# Mutations at the interface of an antibody Fv with CsbD

Target, general stress protein CsbD from Hyphomicrobiaceae: MTDNAQAQKNTQTNTASPSGMRGEIEQKWGKFSHQEIRALKDNADLVSQVQSKYSLDHEEAKREVDAFANGRQL

Starting Fv, heavy and light variable domains: VH: QVQLVQSGAEVKKPGSSVKVSCKASGYTDDVYSIHWVRQAPGQGLEWMGWIRTYYDRTQYNEKFKGRVTITADKSTSTAYMELSSLRSEDTAVYYCARHEQGIYYWGQGTTVTVSS VL: DIQMTQSPSSLSASVGDRVTITCKASQNIEIHLAWYQQKPGKAPKSLISSANKLASGVPSRFSGSGSGTDFTLTISSLQPEDFATYFCQQFYSSTTTFGQGTKVEIK

The two are predicted to dock like this:
């Protein structure tokens, strides 16, 4: 059987499946619903949502998101 | 929703310490911040510090560094602020403010009077 | 620390007036600013978060605008219950500072 782990890494794709960076968001920040993850527009939006959901100031939330993203963009 | 109830008013002598409590009730989140803010008579709001128990972190306003300690007891949903080496200029109303899920909830305030 | 400077310190206005209060930050804080209303003897009440997001239950005559260093709270038609002191607060940095307050008096 083919290895589905590669498909997850190679697919940035459809709105229904949390794969790649969006799948990692779900695992790291459990307060996000699937709908909220799908609605994220960019990394700045993620910072704002992390700040609100996790009661952080902007600089602290940005540090967490920047470390998580490791140069990637939503 | 979330309600914050603070301990009662205190009258203190200069040089002593005060510890104010802030108990949360209602449906509360385990990820939150508690800020302590004071207001001297006729003055504005002055941020003293915060605690984030989920992250086991605190931050203090440097003006109060060494005199203020903020702690929390998760089992009773109560945060505390202790201010030591009290001076007459520490006379103020002390508020706790809890932030969770983008919403700030404020306690009713605790009046601390420091008189010689 | 990021300093927040409000203006004016106080103002007098009539019921129905448009009231504008400003808050200036000593450095760029993007949109990370909140507004509070405080009536005598009461705890502050949240009005606006993230520069322009109205808190639940706050009348629509209140609005916020601005980004970066310059922010404005507007009351489009002042009501008698709006007599209060208004504060801004930044939550860009870990040391979340307040403006000094603006007292609104109704003539």

The site centers on target residues Q51 to R63, where a loop from S55 to D57 joins two helices, and includes nearby K31. The heavy chain meets target K31, S55 and the acidic D57 and E60, while the light chain meets Q51, H58 and E59. Binder residues are labeled heavy or light and numbered sequentially along each chain.

All structures and binding outcomes here are predicted rather than measured. Each variant is built on the template, the best design so far, and replaces it only if it improves on it.

## 1. Heavy D29T + R52E

With heavy D29T + R52E in the binder, predicted affinity falls sharply. In the template, heavy D29 forms a salt bridge with target K31, and heavy R52 pairs with target D57 and E60. The variant has no reliable pose. Removing one charge pair and placing an acid beside acids could both contribute.

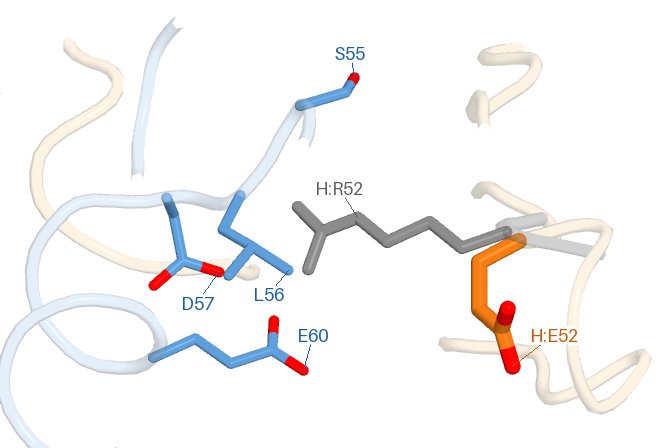
Heavy R52E near target S55, L56, D57 and E60, with the variant laid onto the earlier pose (old side chain gray, new orange, target blue). The close-ups each come from a single predicted structure, whose polar contacts are dashed; some don't hold up in repeat predictions, and the text doesn't count them.

## 2. Heavy Y55N + H99F + G102L

Compared with the template, heavy Y55N + H99F + G102L shows a large gain in predicted affinity and is carried forward. Heavy N55 trades contact with target L56 for a hydrogen bond to E60. Heavy F99 still lies against target S55 but loses the histidine's hydrogen bonds. Heavy L102 covers target Q51, S52 and S55 and makes a backbone hydrogen bond to S55, whereas glycine bonded only to the S52 backbone.

Elsewhere, heavy Y54 gains target W29, L56 and E64, while heavy S33 and R52 lose hydrogen bonds to target S55. Fuller burial of the loop may outweigh those losses, though no mutation can be credited alone.

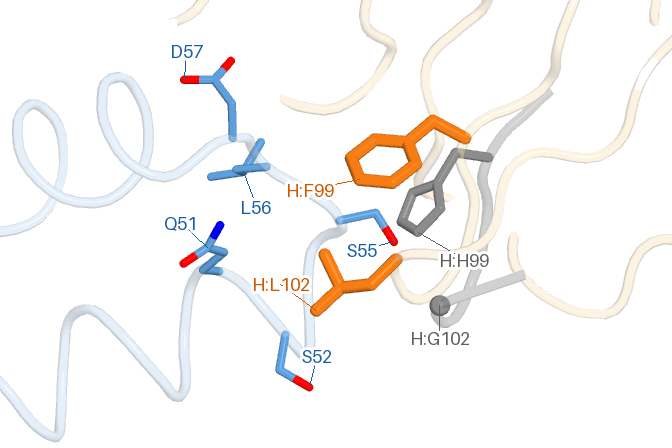
Heavy H99F and G102L near target Q51, S52, S55, L56 and D57, with the old binder laid onto the new pose.

## 3. Heavy T53P + N55F

If heavy T53P + N55F is introduced, binding is predicted to weaken. Heavy position 53 makes no stable target contact as either residue. Heavy F55 rests against target Y54 and L56 but gives up the bond to E60, and heavy Y54 loses its recently gained contacts. The new ring may displace its neighbor.

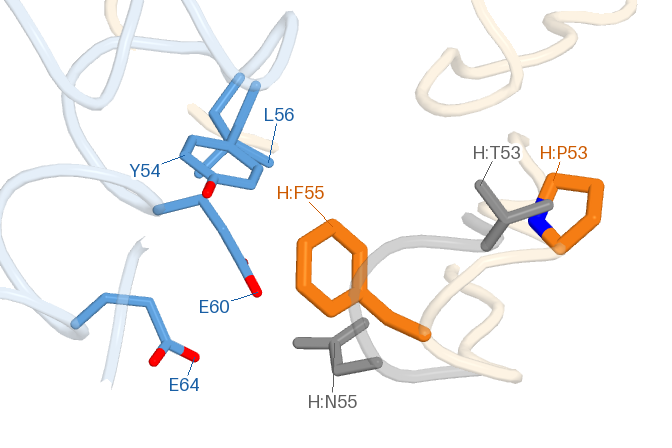
Heavy N55F and T53P with target Y54, L56, E60 and E64.

## 4. Heavy D29W + F99S

The modeling suggests that heavy D29W + F99S greatly loosens binding. Tryptophan cannot replace the salt bridge from heavy D29 to target K31, and serine offers target S55 far less surface than heavy F99 does. No dependable pose emerges, and either loss could be responsible.

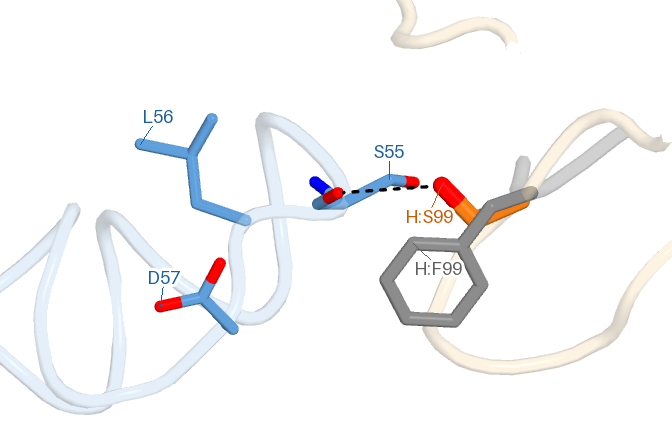
Heavy F99S near target S55, L56 and D57.

## 5. Light E30L

Light E30L is likely neutral for binding, so the template stays. The glutamate in CDR-L1 only grazes target H58, while leucine settles against it. Extra nonpolar contact at this edge appears to add little.

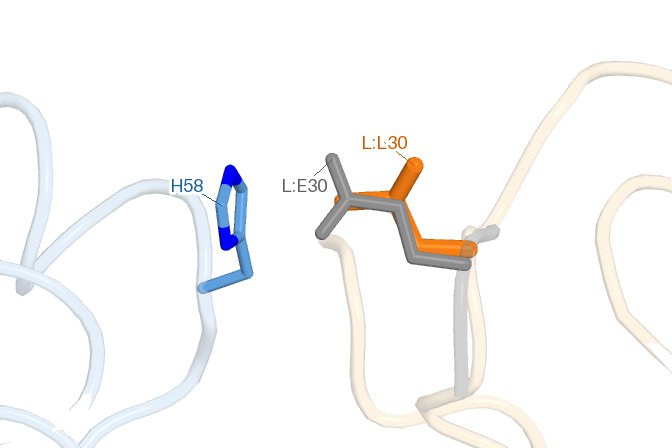
Light E30L beside target H58.

## 6. Light Y92K

Light Y92K leaves the predicted hold on the target looser. Light Y92 in CDR-L3 lies against target H58 and forms backbone-to-backbone hydrogen bonds with H58 and E59. Lysine still touches and hydrogen-bonds H58, but only the E59 backbone pairing survives, and light S93 loses its bond to target E59. A flexible side chain may seat this loop less well.

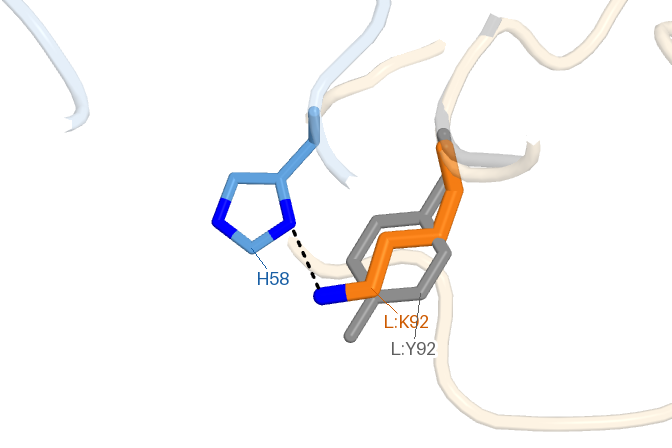
Light Y92K beside target H58.

## 7. Light H32N + N52S

Putting light H32N + N52S into the binder raises predicted affinity, and this variant becomes the template. Light N32 keeps the hydrogen bond to target Q51 but no longer presses against H58. Light position 52 has no lasting target contact before or after. The smaller amide may ease crowding, but the contacts do not clearly explain the gain or assign it to either mutation.

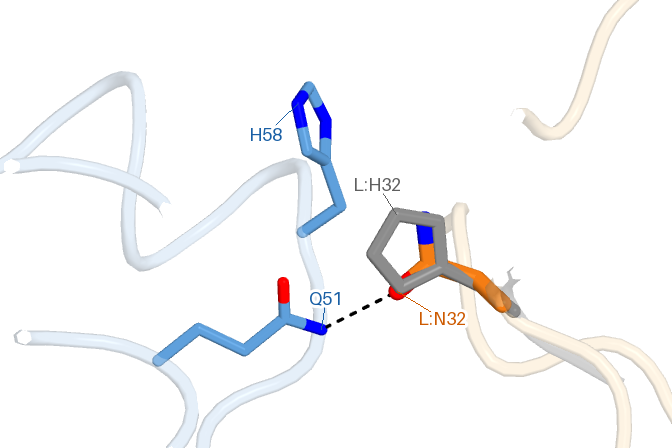
Light H32N with target Q51 and H58.

## 8. Light S94N

Relative to the template, light S94N shows a loss of predicted affinity. Asparagine retains the serine's hydrogen bonds to target D57 and E59 and adds surface contact with E59. However, neighboring light S93 loses its bond to target E59, suggesting that the larger residue disturbs a close fit.

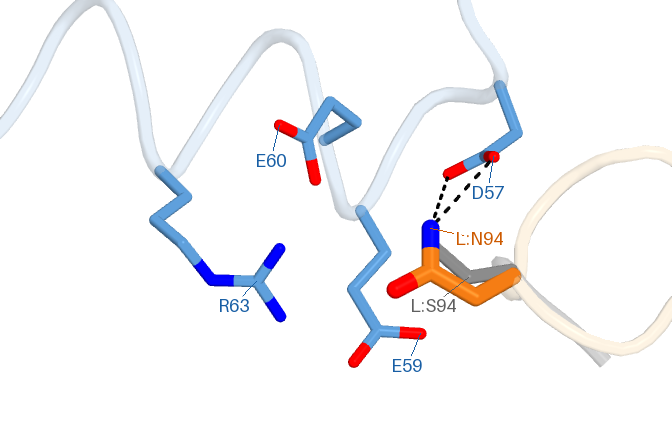
Light S94N among target D57, E59, E60 and R63.

## 9. Heavy V31Y

If heavy V31Y is introduced, no appreciable change in binding is expected, and valine is kept. Both residues lie against target K31 and Y54. This CDR-H1 position seems to have room for a ring, which finds no new partner.

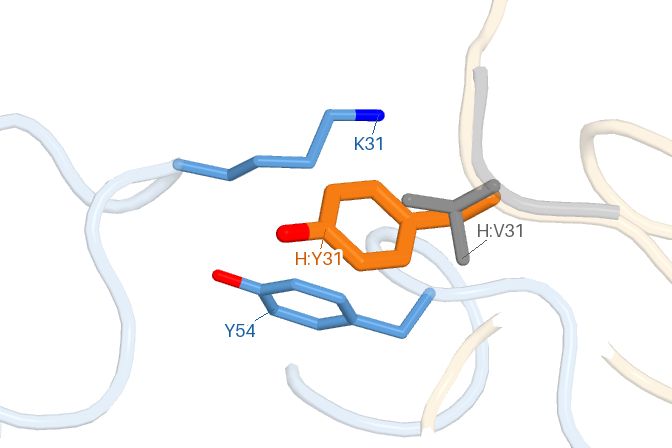
Heavy V31Y with target K31 and Y54.

## 10. Heavy V31I + E100D with light F91R

The modeled complex suggests that heavy V31I + heavy E100D + light F91R loosens binding substantially. Heavy I31 still meets target K31 and Y54, heavy D100 remains marginal to target S55, and light R91 keeps the backbone bond with target H58. The losses are indirect: heavy L102 leaves target Q51, and light S93 releases target E59. The loops may shift, but the cause is not isolated.

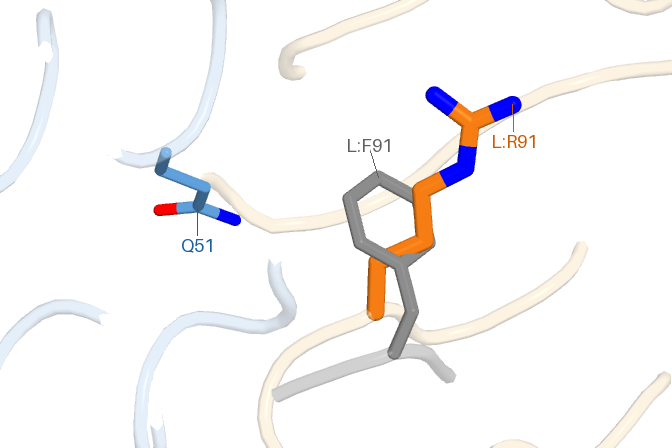
Light F91R near target Q51.

## 11. Heavy R57K + L102I

Heavy R57K + L102I is likely detrimental to binding. Heavy K57, like arginine, pairs with target E60 while sitting near the like-charged R63. Heavy I102 touches only target S52, losing leucine's contacts with Q51 and S55, including the backbone hydrogen bond. Isoleucine branches nearer the backbone and may fit poorly, although lysine could share the cost.

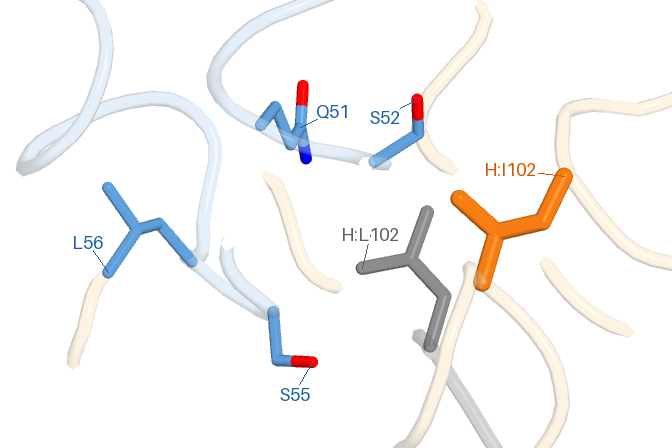
Heavy L102I near target Q51, S52, S55 and L56.

## 12. Heavy T53P

Heavy T53P leaves the predicted hold tighter and joins the template. Neither residue steadily contacts the target, so proline probably acts by shaping CDR-H2. Heavy Y32 now meets target Y54 and S55, and heavy W50 meets target E60. In exchange, heavy V31 leaves target K31, and heavy R52 loses its D57 salt bridge and surface contact with E60.

This result points to heavy N55F as the liability in variant 3, though the light chain has also changed since then.

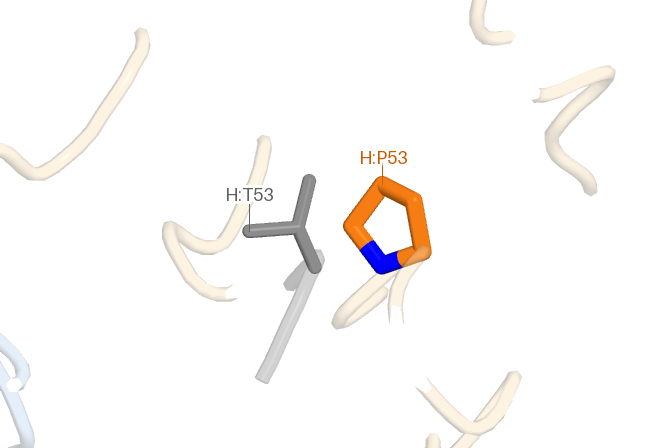
Heavy T53P, with no target residue close enough to be drawn.

## 13. Heavy R57P + L102M with light Y92F

When the binder takes heavy R57P + heavy L102M + light Y92F, predicted affinity drops steeply. Heavy P57 forfeits the salt bridge to target E60, and heavy M102 keeps none of leucine's contacts. Light F92 still rests against target H58 but loses the backbone bond to it. Heavy R52 also loses its salt bridge with target E64. The damage is probably shared among these sites.

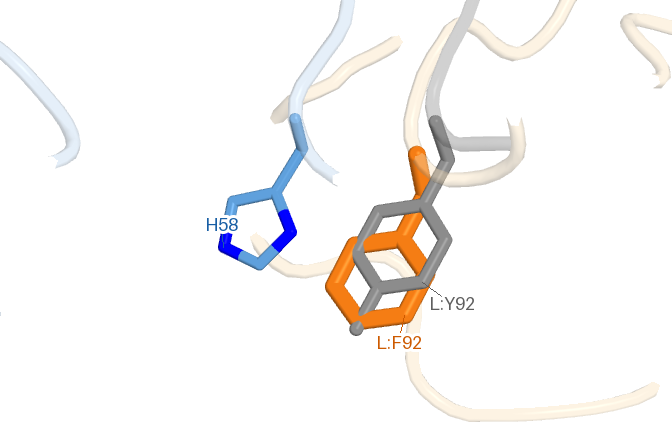
Light Y92F beside target H58.

## 14. Heavy S33G + E100D

Against the template, heavy S33G + E100D shows a large loss of predicted affinity. Heavy position 33 has no consistent target contact, and either acid at heavy position 100 only brushes target S55. Light S94 loses a hydrogen bond to target E60, which hardly explains so large an effect. Altered loop support is one possibility.

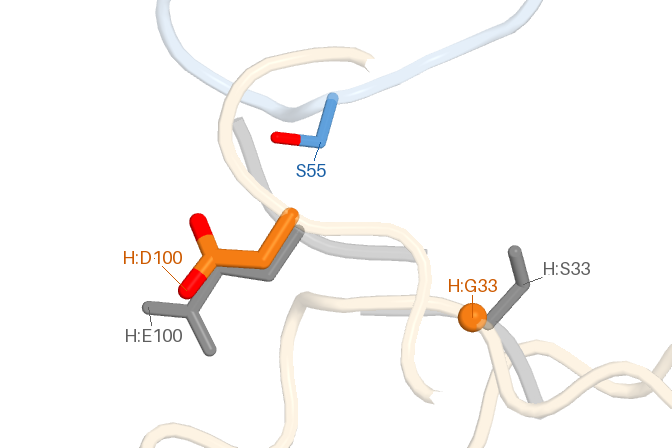
Heavy E100D and S33G near target S55.

## 15. Heavy D29E with light F91Y + S94L

If heavy D29E + light F91Y + light S94L is introduced, severe impairment is predicted. Heavy E29 preserves the salt bridge to target K31, and light Y91 keeps its backbone bond while adding contact with target D57. Light L94 loses the serine's bonds to target D57 and E60, and light S93 releases target E59. A nonpolar side chain against these acids is a plausible cause.

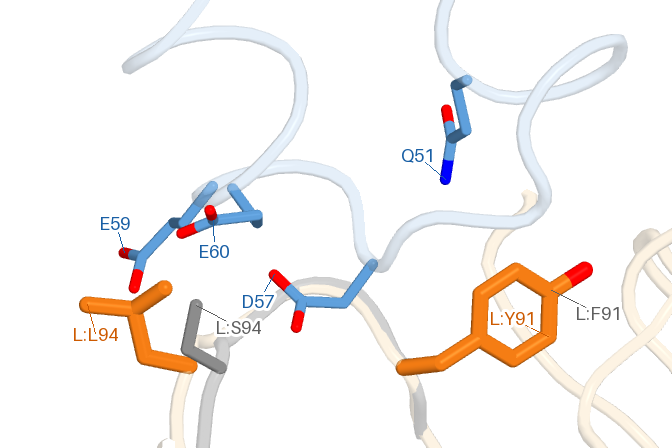
Light S94L and F91Y with target Q51, D57, E59 and E60.

## 16. Heavy V31Q + R57W with light F91N

The model suggests that heavy V31Q + heavy R57W + light F91N markedly loosens binding. Heavy Q31 keeps contact with target Y54, and light N91 keeps the backbone bond with target H58. Heavy W57 scarcely reaches target E60, and heavy R52 switches its salt bridge from target E64 to E60. Losing the charge at heavy position 57 may matter, as may losing the light-chain ring.

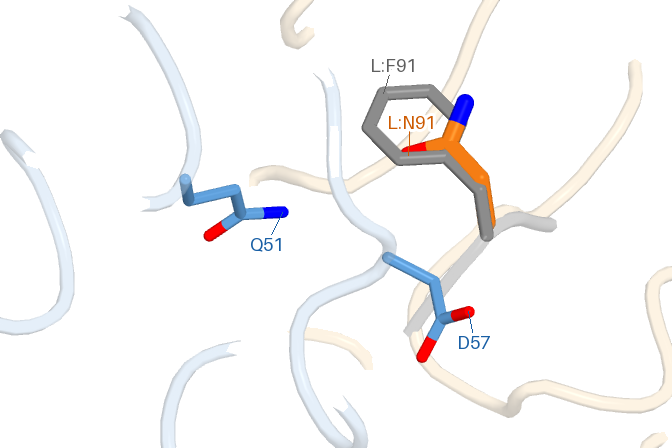
Light F91N near target Q51 and D57.

## 17. Light Y92N + S93L + S94H

Light Y92N + S93L + S94H is likely highly detrimental to binding. The original CDR-L3 residues hydrogen-bond along target D57 to E60, and the variant cannot be placed with confidence. Removing the ring and enlarging both serines probably spoils that fit.

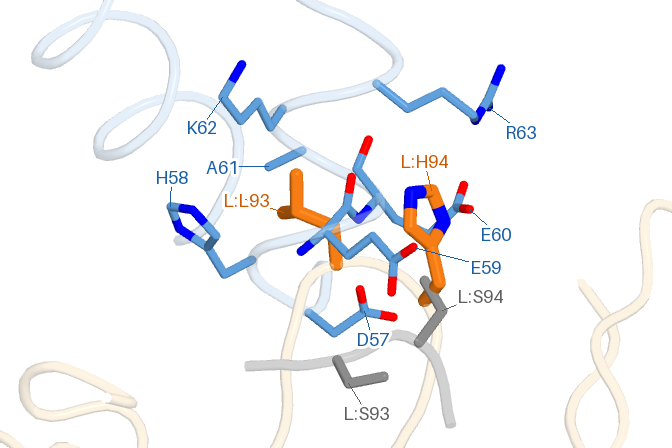
Light S94H and S93L near target D57 through R63, with the variant laid onto the earlier pose.

## 18. Heavy E100T with light Y92T

Heavy E100T + light Y92T leaves the predicted hold much looser. Heavy T100 gains a backbone hydrogen bond to target S55, but light T92 loses target H58 altogether. Heavy Y32 also leaves target Y54 and S55, and light S93 releases target E59. New bonds from heavy R52 to target E60 and light S94 to target E59 apparently fail to compensate.

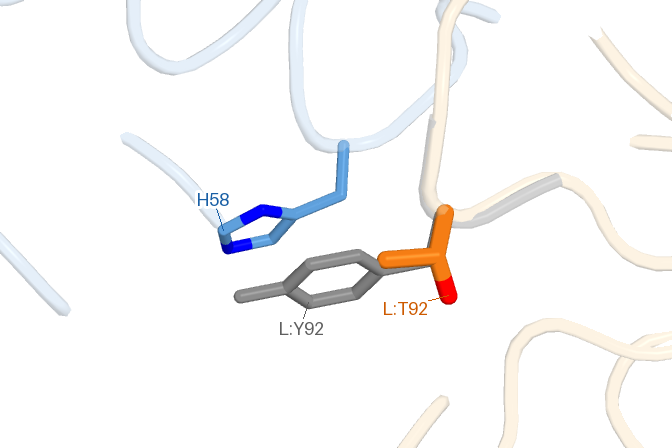
Light Y92T near target H58.

## The best design

Variant 12 is the best overall, carrying heavy T53P + Y55N + H99F + G102L and light H32N + N52S. Its interface is confidently modeled, and its predicted binding is far better than that of the starting Fv.

Final sequence: VH: QVQLVQSGAEVKKPGSSVKVSCKASGYTDDVYSIHWVRQAPGQGLEWMGWIRPYNDRTQYNEKFKGRVTITADKSTSTAYMELSSLRSEDTAVYYCARFEQLIYYWGQGTTVTVSS VL: DIQMTQSPSSLSASVGDRVTITCKASQNIEINLAWYQQKPGKAPKSLISSASKLASGVPSRFSGSGSGTDFTLTISSLQPEDFATYFCQQFYSSTTTFGQGTKVEIK

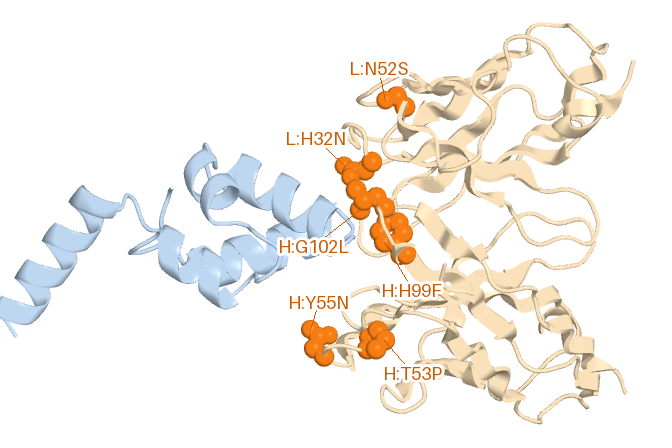
The final complex, with the target pale blue, the binder pale orange and side chains that differ from the start as orange spheres.

## What the target wants from a binder

The predictions favor nonpolar cover over target Q51 to L56, supplied by heavy F99 and L102 alongside backbone hydrogen bonds to target S55. They favor complementary charges around it: heavy D29 for target K31, heavy R57 for target E60 and heavy R52 for target E64. Heavy P53 helps without a steady contact of its own.

On the light chain, they favor tyrosine at 92 against target H58, small hydroxyl side chains at 93 and 94 along target D57 to E60, and a compact hydrogen-bonding residue at 32 for target Q51.

They argue against removing those charges, enlarging the light-chain serines or replacing light Y92. Heavy E100 and light F91 also seem best retained, since every variant altering either fares far worse, although neither is tested alone. Added contact at light 30 or bulk at heavy 31 brings no predicted gain.